Mutations in a minibinder designed against flagellar protein FliS

The starting design was a 65-residue minibinder whose two helices, joined by a loop, lay against a largely helical surface of the flagellar protein FliS from Actinomycetes. All structures and binding outcomes described here were predicted by computation, and none was measured.

Target sequence: MSADPRARYLHQRVMTATPGQRVVMLYDRLALDLTRADDALADTVSDVYSAGQHVDHAMQIVAELAGSLRHERGGPADNLASIYYYLLGELTAVRGGATARLAGARDIVGTLRDAWSTAVTSTMAPAAAGAWVG

Starting design: MLTEKQKEELGIKLYLAILPEPESEEERKEFEKEMKKHAIEFRKDLVEEMNKILEKIADVILKVL

Folding the sequences together gives this model.
């Protein structure tokens, strides 16, 4: 039974979101992971361990997004898969010490996040402005 | 072809990825417990919507390539 009130609340928050909003939530978390990784690396004492944990979680999200694509009849899914595999390669390089590659990965994620958010928001006229807390 | 168990596991992974970090291992287990019976449908709905919306962002995808 639901003995943990916080877990129940967060479950309900996710389950009341539309499927489109859930895609945006995934991208929001992916962007947050990469921001946290960048912040951890920029700290007075660079926290490589924490940055690595954030990058690992980001890579997990990218892998799940890639695995969710349907490649029927070509189209944009093949192109998006290529972007996801590129991101995985860049984030793997960041894990291996090539931390300068993190900025490019953040730019791509931000661009994709904005595109998804715009596409999803264009169908949500009643709740469009000012409701979002980032 | 994904098995039913694989679909369930992927659904739980997607759900956990959306959530804030669990505050304890006990909370992580509660997240998983809450989602277990919904996991396959949760994943199915998200996958369908992602692929439905892809055409709307095709131009942005091409610019990133």
């Amino acid at each position: 039974m639901s003995a943990d009130p916080r877990a129940r609340y967060l479950h309900q928050r996710v389950m009341t979101a539309t499927p489109g909003q859930r895609v945006v939530m995934l991208y929001d978390r992916l962007a947050l992971d990469l921001t946290r990784a960048d912040d951890a690396l920029a700290d007075t004492v660079s926290d490589v361990y924490s940055a690595g944990q954030h990058v690992d979680h980001a890579m997990q999200i990218v892998a799940e997004l890639a695995g969710s694509l349907r490649h029927e009849r070509g189209g944009p899914a093949d192109n998006l898969a290529s972007i996801y595999y590129y991101l995985l390669g860049e984030l793997t390089a960041v894990r291996g010490g090539a931390t300068a590659r993190l900025a490019g990965a953040r730019d791509i994620v931000g661009t994709l996040r904005d595109a998804w958010s715009t596409a999803v928001t264009s169908t949500m006229a009643p709740a469009a402005a000012g409701a979002w807390v980032g | 072809m994904l098995t039913e168990k694989q679909k369930e596991e992927l659904g739980i992974k997607l759900y956990l990825a959306i959530l804030p970090e669990p505050e304890s291992e006990e909370e992580r287990k509660e997240f998983e417990k809450e989602m277990k019976k919904h996991a396959i449908e949760f994943r199915k709905d998200l996958v369908e919507e992602m692929n439905k919306i892809l055409e709307k962002i095709a131009d942005v995808i091409l610019k990133v390539l």

The binder's short first helix lay against target residues including Val14, Leu26 and Glu64, and its acidic loop reached target Arg6 and Arg29. The long second helix ran from the target's N-terminal region, past Pro19 and Trp116, to Ile83. Each mutation was made on the best design so far, called the template, and was carried forward only if it improved predicted binding.

For Leu65Phe, at the binder's C-terminus, predicted binding was steady. Leucine had touched target Asn79 and Ile83, whereas phenylalanine kept Ile83 and reached Ser82 and Tyr86. The ring appeared to trade contacts without net benefit, and the starting design remained the template.

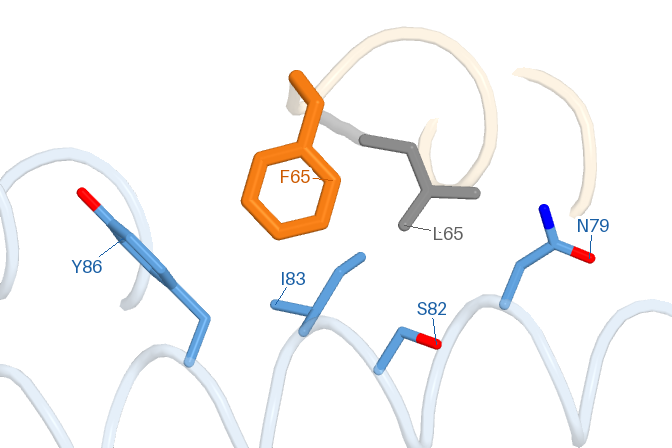
Leu65Phe, with the old side chain in gray, the new one in orange, and target Asn79, Ser82, Ile83 and Tyr86 in blue. These views use one predicted model apiece and draw its polar contacts as dashes; only those that persist from model to model count as bonds in the text.

With Asp45Leu, in the second helix, the binder was predicted to bind far worse. Both side chains rested against target Pro19, so the contacts did not explain the loss.

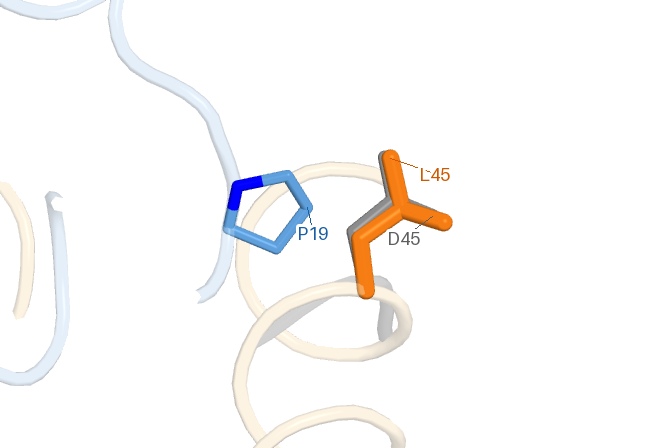
Asp45Leu beside target Pro19.

In the Ala58Leu design, modelled recognition of FliS was far poorer than in the template. Alanine in the second helix had met target Pro76, and leucine also reached Asn79 and Leu80. The added bulk may have crowded a site where the helix needed to sit close.

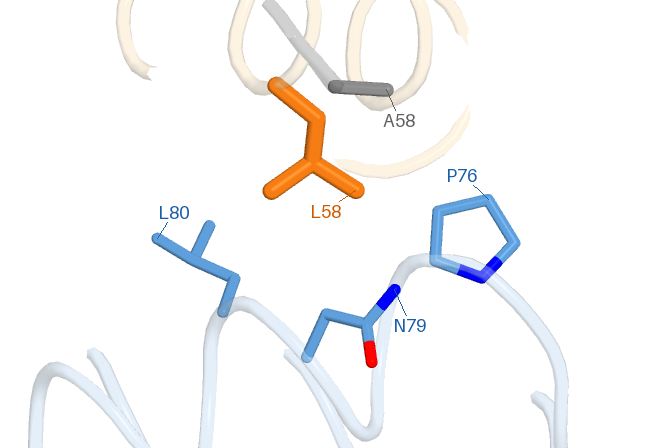
Ala58Leu with target Pro76, Asn79 and Leu80.

Glu55Ile, a turn earlier, was predicted to weaken binding. Glutamate had lain against target Pro76, which isoleucine only grazed, and binder Met50 lost contact with target Leu69. The shorter, branched side chain may have lacked the necessary reach.

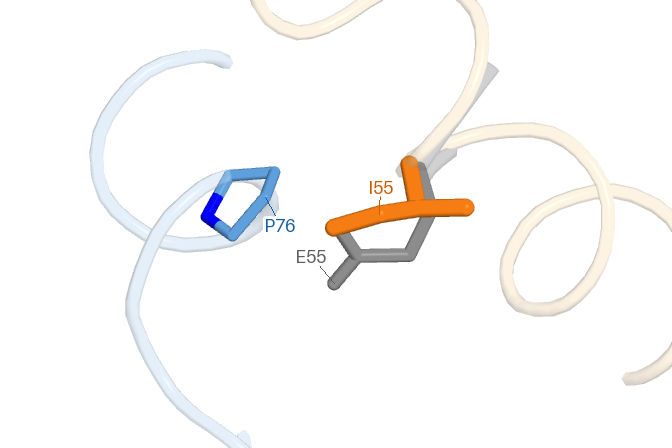
Glu55Ile beside target Pro76.

Leu46Phe, midway along the second helix, improved predicted binding. Like leucine, phenylalanine nestled against target Arg22, Val23 and Leu26, and its larger ring plausibly filled this mostly nonpolar site better. Binder Lys13 also gained a salt bridge to target Glu64, although some packing was lost elsewhere. This design became the template.

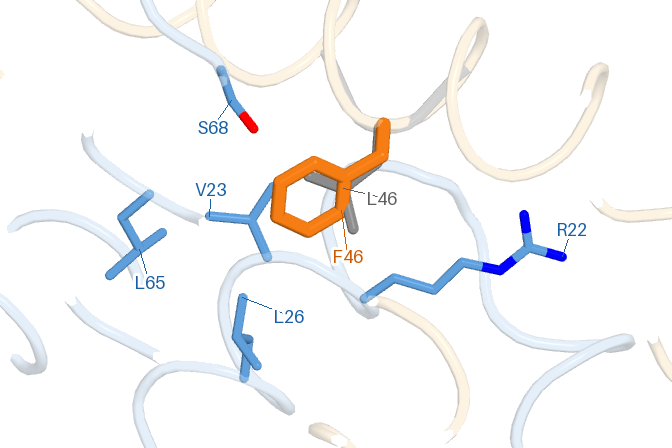
Leu46Phe among target Arg22, Val23, Leu26, Leu65 and Ser68.

As a result of Ile18Val, in the first helix, computed affinity fell. Valine kept isoleucine's contacts with target Met25 and Leu26 and added Val14, but the salt bridge from binder Lys13 disappeared. The smaller side chain may have filled the hydrophobic patch less fully.

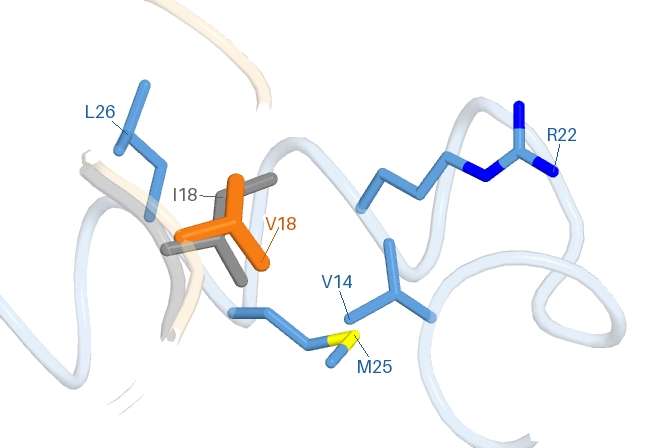
Ile18Val with target Val14, Arg22, Met25 and Leu26.

For Phe42Leu, in the second helix, predicted binding was much lower. Phenylalanine had spanned target Val14, Met15 and Arg22, whereas leucine reached only Met15. The breadth of the ring therefore seemed important.

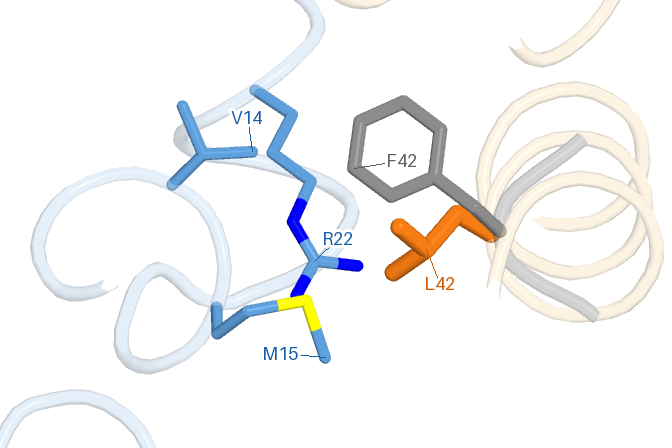
Phe42Leu with target Val14, Met15 and Arg22.

With Val60Leu, late in the second helix, the binder was expected to bind about as well as before. Both side chains touched target Ala115, while binder Ile53 and Lys56 lost contact with target Ala119. The extra carbon brought no evident advantage, and valine stayed.

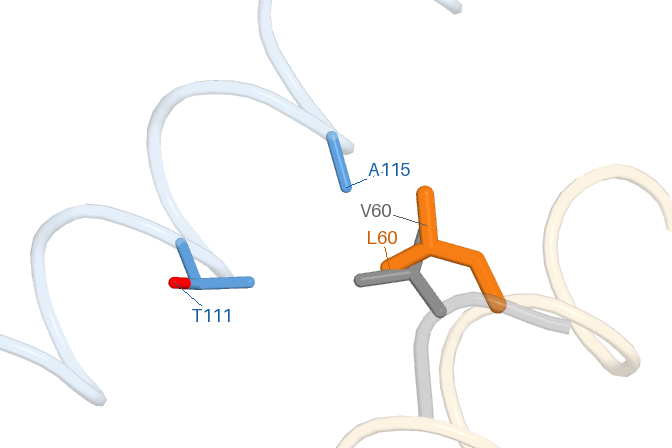
Val60Leu with target Thr111 and Ala115.

In the Val47Gln design, modelled recognition roughly equalled that of the template. Valine in the second helix had met target Ser68 and Arg70, and glutamine kept only Ser68. This polar neighborhood seemed to tolerate either, and the mutation was not carried forward.

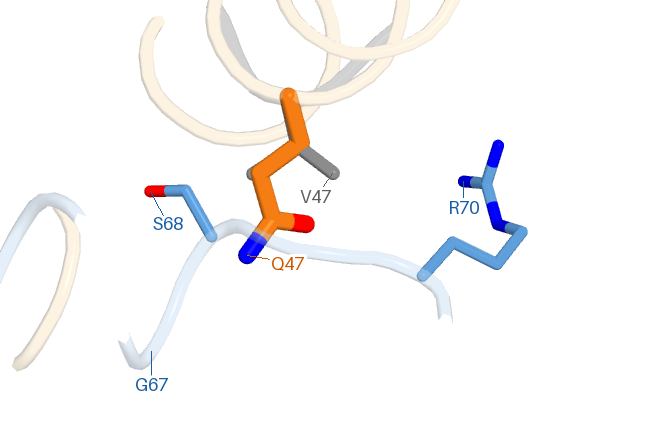
Val47Gln with target Gly67, Ser68 and Arg70.

Tyr15Thr, in the first helix, was predicted to weaken binding greatly. Tyrosine had hydrogen-bonded to target His11 and leaned against both His11 and Val14. Threonine also carries a hydroxyl but made no consistent contact with the target, probably because it was too short.

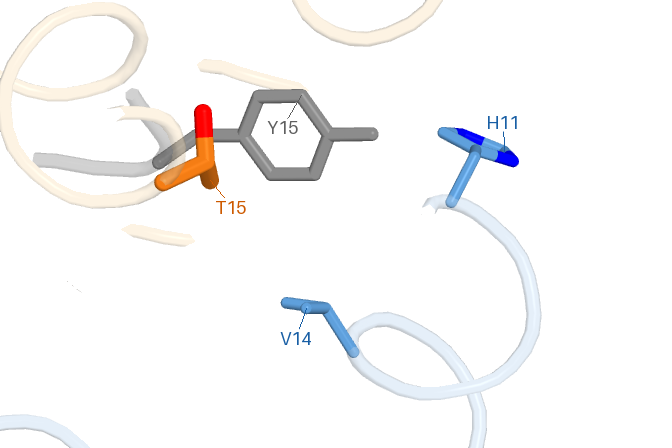
Tyr15Thr with target His11 and Val14.

Phe31Met, early in the second helix, did not appreciably move predicted binding. The ring had covered target Ala7 and Leu10, while methionine only brushed these and Arg6. This packing apparently contributed little, and the template was unchanged.

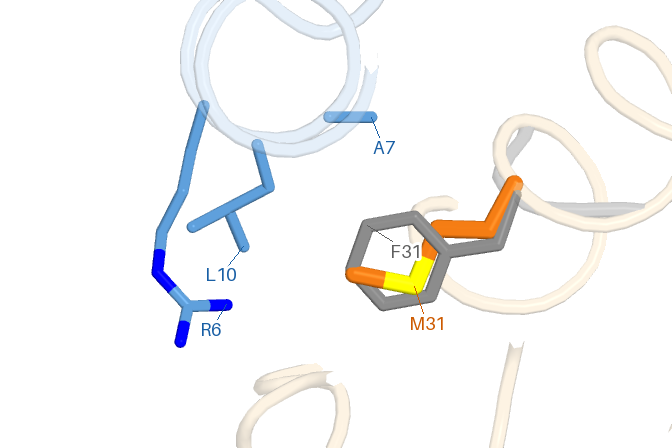
Phe31Met with target Arg6, Ala7 and Leu10.

As a result of Lys56Arg, in the second helix, computed affinity was neither gained nor lost. Lysine had touched target Ala119 and hydrogen-bonded to Thr123, whereas arginine lay against Ser122. The two long, basic side chains seemed interchangeable, and lysine was kept.

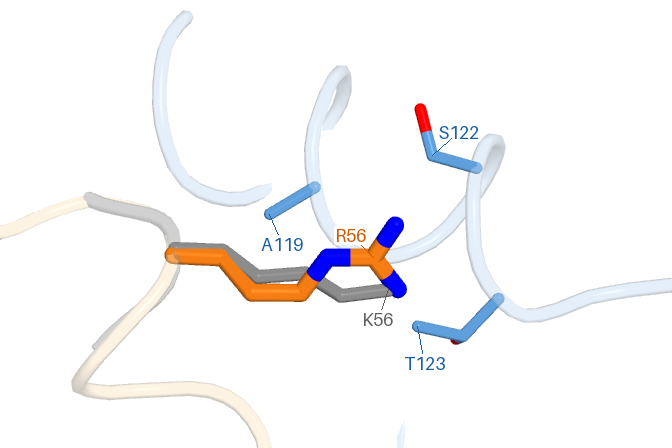
Lys56Arg with target Ala119, Ser122 and Thr123.

For Glu34Arg, in the second helix, predicted binding was higher. Arginine kept glutamate's contact with target His11, formed a salt bridge to Asp4 and lay along Arg8, which shared its positive charge. The new ion pair probably outweighed that repulsion. This design, which also carried Leu46Phe, became the template.

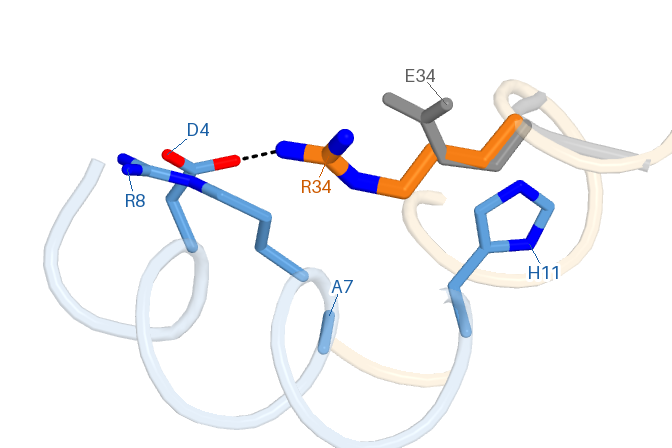
Glu34Arg with target Asp4, Ala7, Arg8 and His11.

With Ile61Tyr, late in the second helix, the binder was predicted to bind far worse. Tyrosine retained isoleucine's contacts with target Asn79 and Leu80 and added Ile83. Its bulk or its hydroxyl may have fitted poorly, though the contacts alone did not explain the loss.

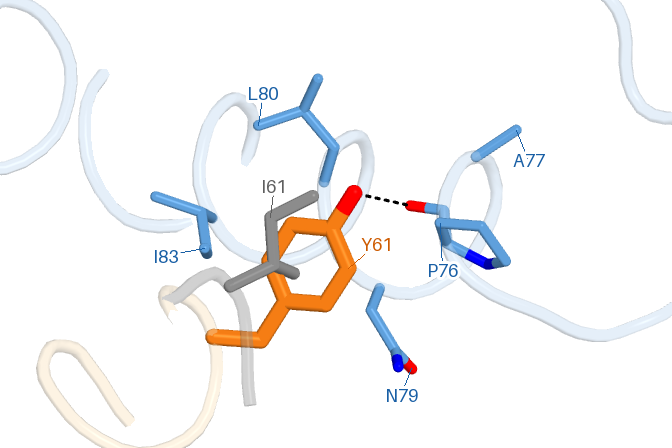
Ile61Tyr with target Pro76, Ala77, Asn79, Leu80 and Ile83.

In the Leu10Phe design, modelled recognition was about level with the template. Leucine in the binder's first helix had scarcely reached target Glu64, while phenylalanine settled against Glu64 and Gly67. Binder Arg43 lost its hydrogen bond to the backbone of target Gly67, perhaps cancelling the gain. Leucine was retained.

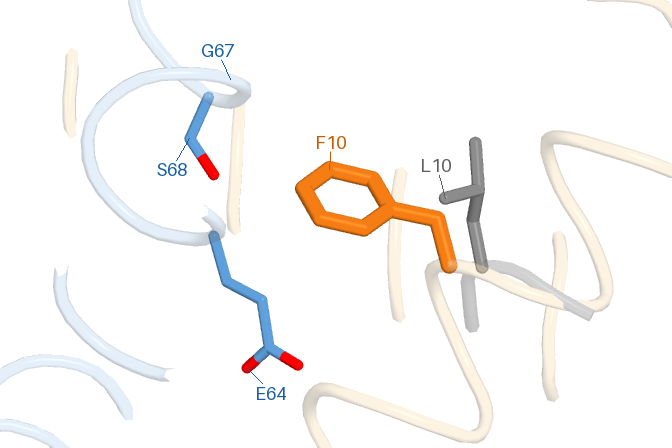
Leu10Phe with target Glu64, Gly67 and Ser68.

Leu14Trp, in the first helix, was predicted to weaken binding sharply. Leucine had lightly touched target Leu26 and Glu64, whereas tryptophan pressed against Arg22. Binder Glu23 lost its salt bridge to target Arg6, and both it and binder Glu27 lost packing there, suggesting that the large ring shifted the binder.

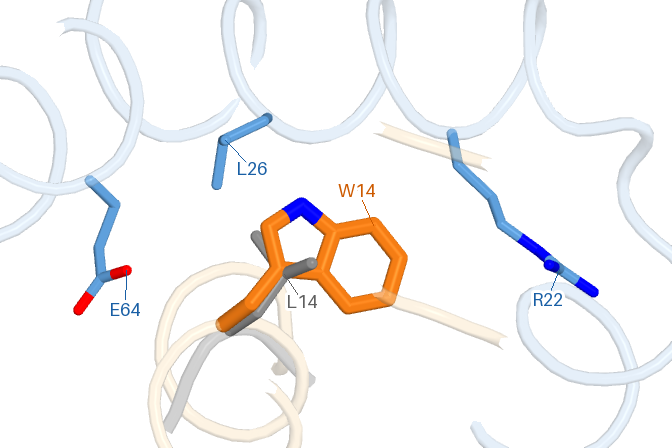
Leu14Trp with target Arg22, Leu26 and Glu64.

Phe46Trp greatly impaired predicted binding. Tryptophan kept the contacts with target Arg22, Val23 and Leu26 and hydrogen-bonded to Ser68, which phenylalanine had simply touched. However, binder Arg34 lost its salt bridge to target Asp4. The site apparently had room for more than leucine but less than tryptophan.

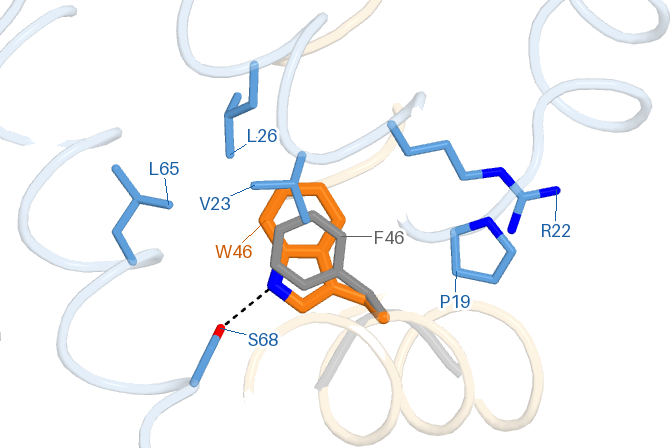
Phe46Trp among target Pro19, Arg22, Val23, Leu26, Leu65 and Ser68.

The best design overall was Leu46Phe/Glu34Arg, which was predicted to bind better than the starting design and had a confidently modelled interface.

Final design: MLTEKQKEELGIKLYLAILPEPESEEERKEFEKRMKKHAIEFRKDFVEEMNKILEKIADVILKVL

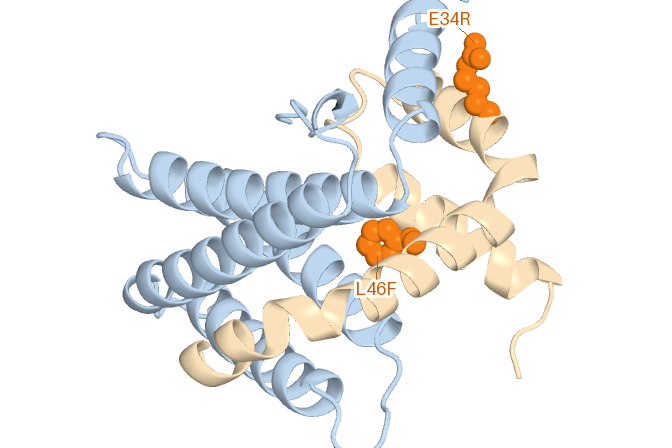
The final complex, with FliS in pale blue, the binder in pale orange, and binder Arg34 and Phe46 as orange spheres.

The predictions favored a binder anchored by well-fitted aromatic residues: Tyr15 against target His11 and Val14, Phe42 across target Val14, Met15 and Arg22, and Phe46 against target Arg22, Val23 and Leu26. They also favored arginine at binder position 34, within reach of target Asp4, and preferred binder Ile18, Asp45 and Glu55 to the replacements tried. Binder positions 10, 31, 47, 56, 60 and 65 each tolerated the mutation tested. The predictions argued against shrinking the aromatic anchors, making positions 45 or 55 hydrophobic, enlarging binder Leu14, Ala58 or Ile61, and going beyond phenylalanine at position 46, even where the larger side chain made new contacts.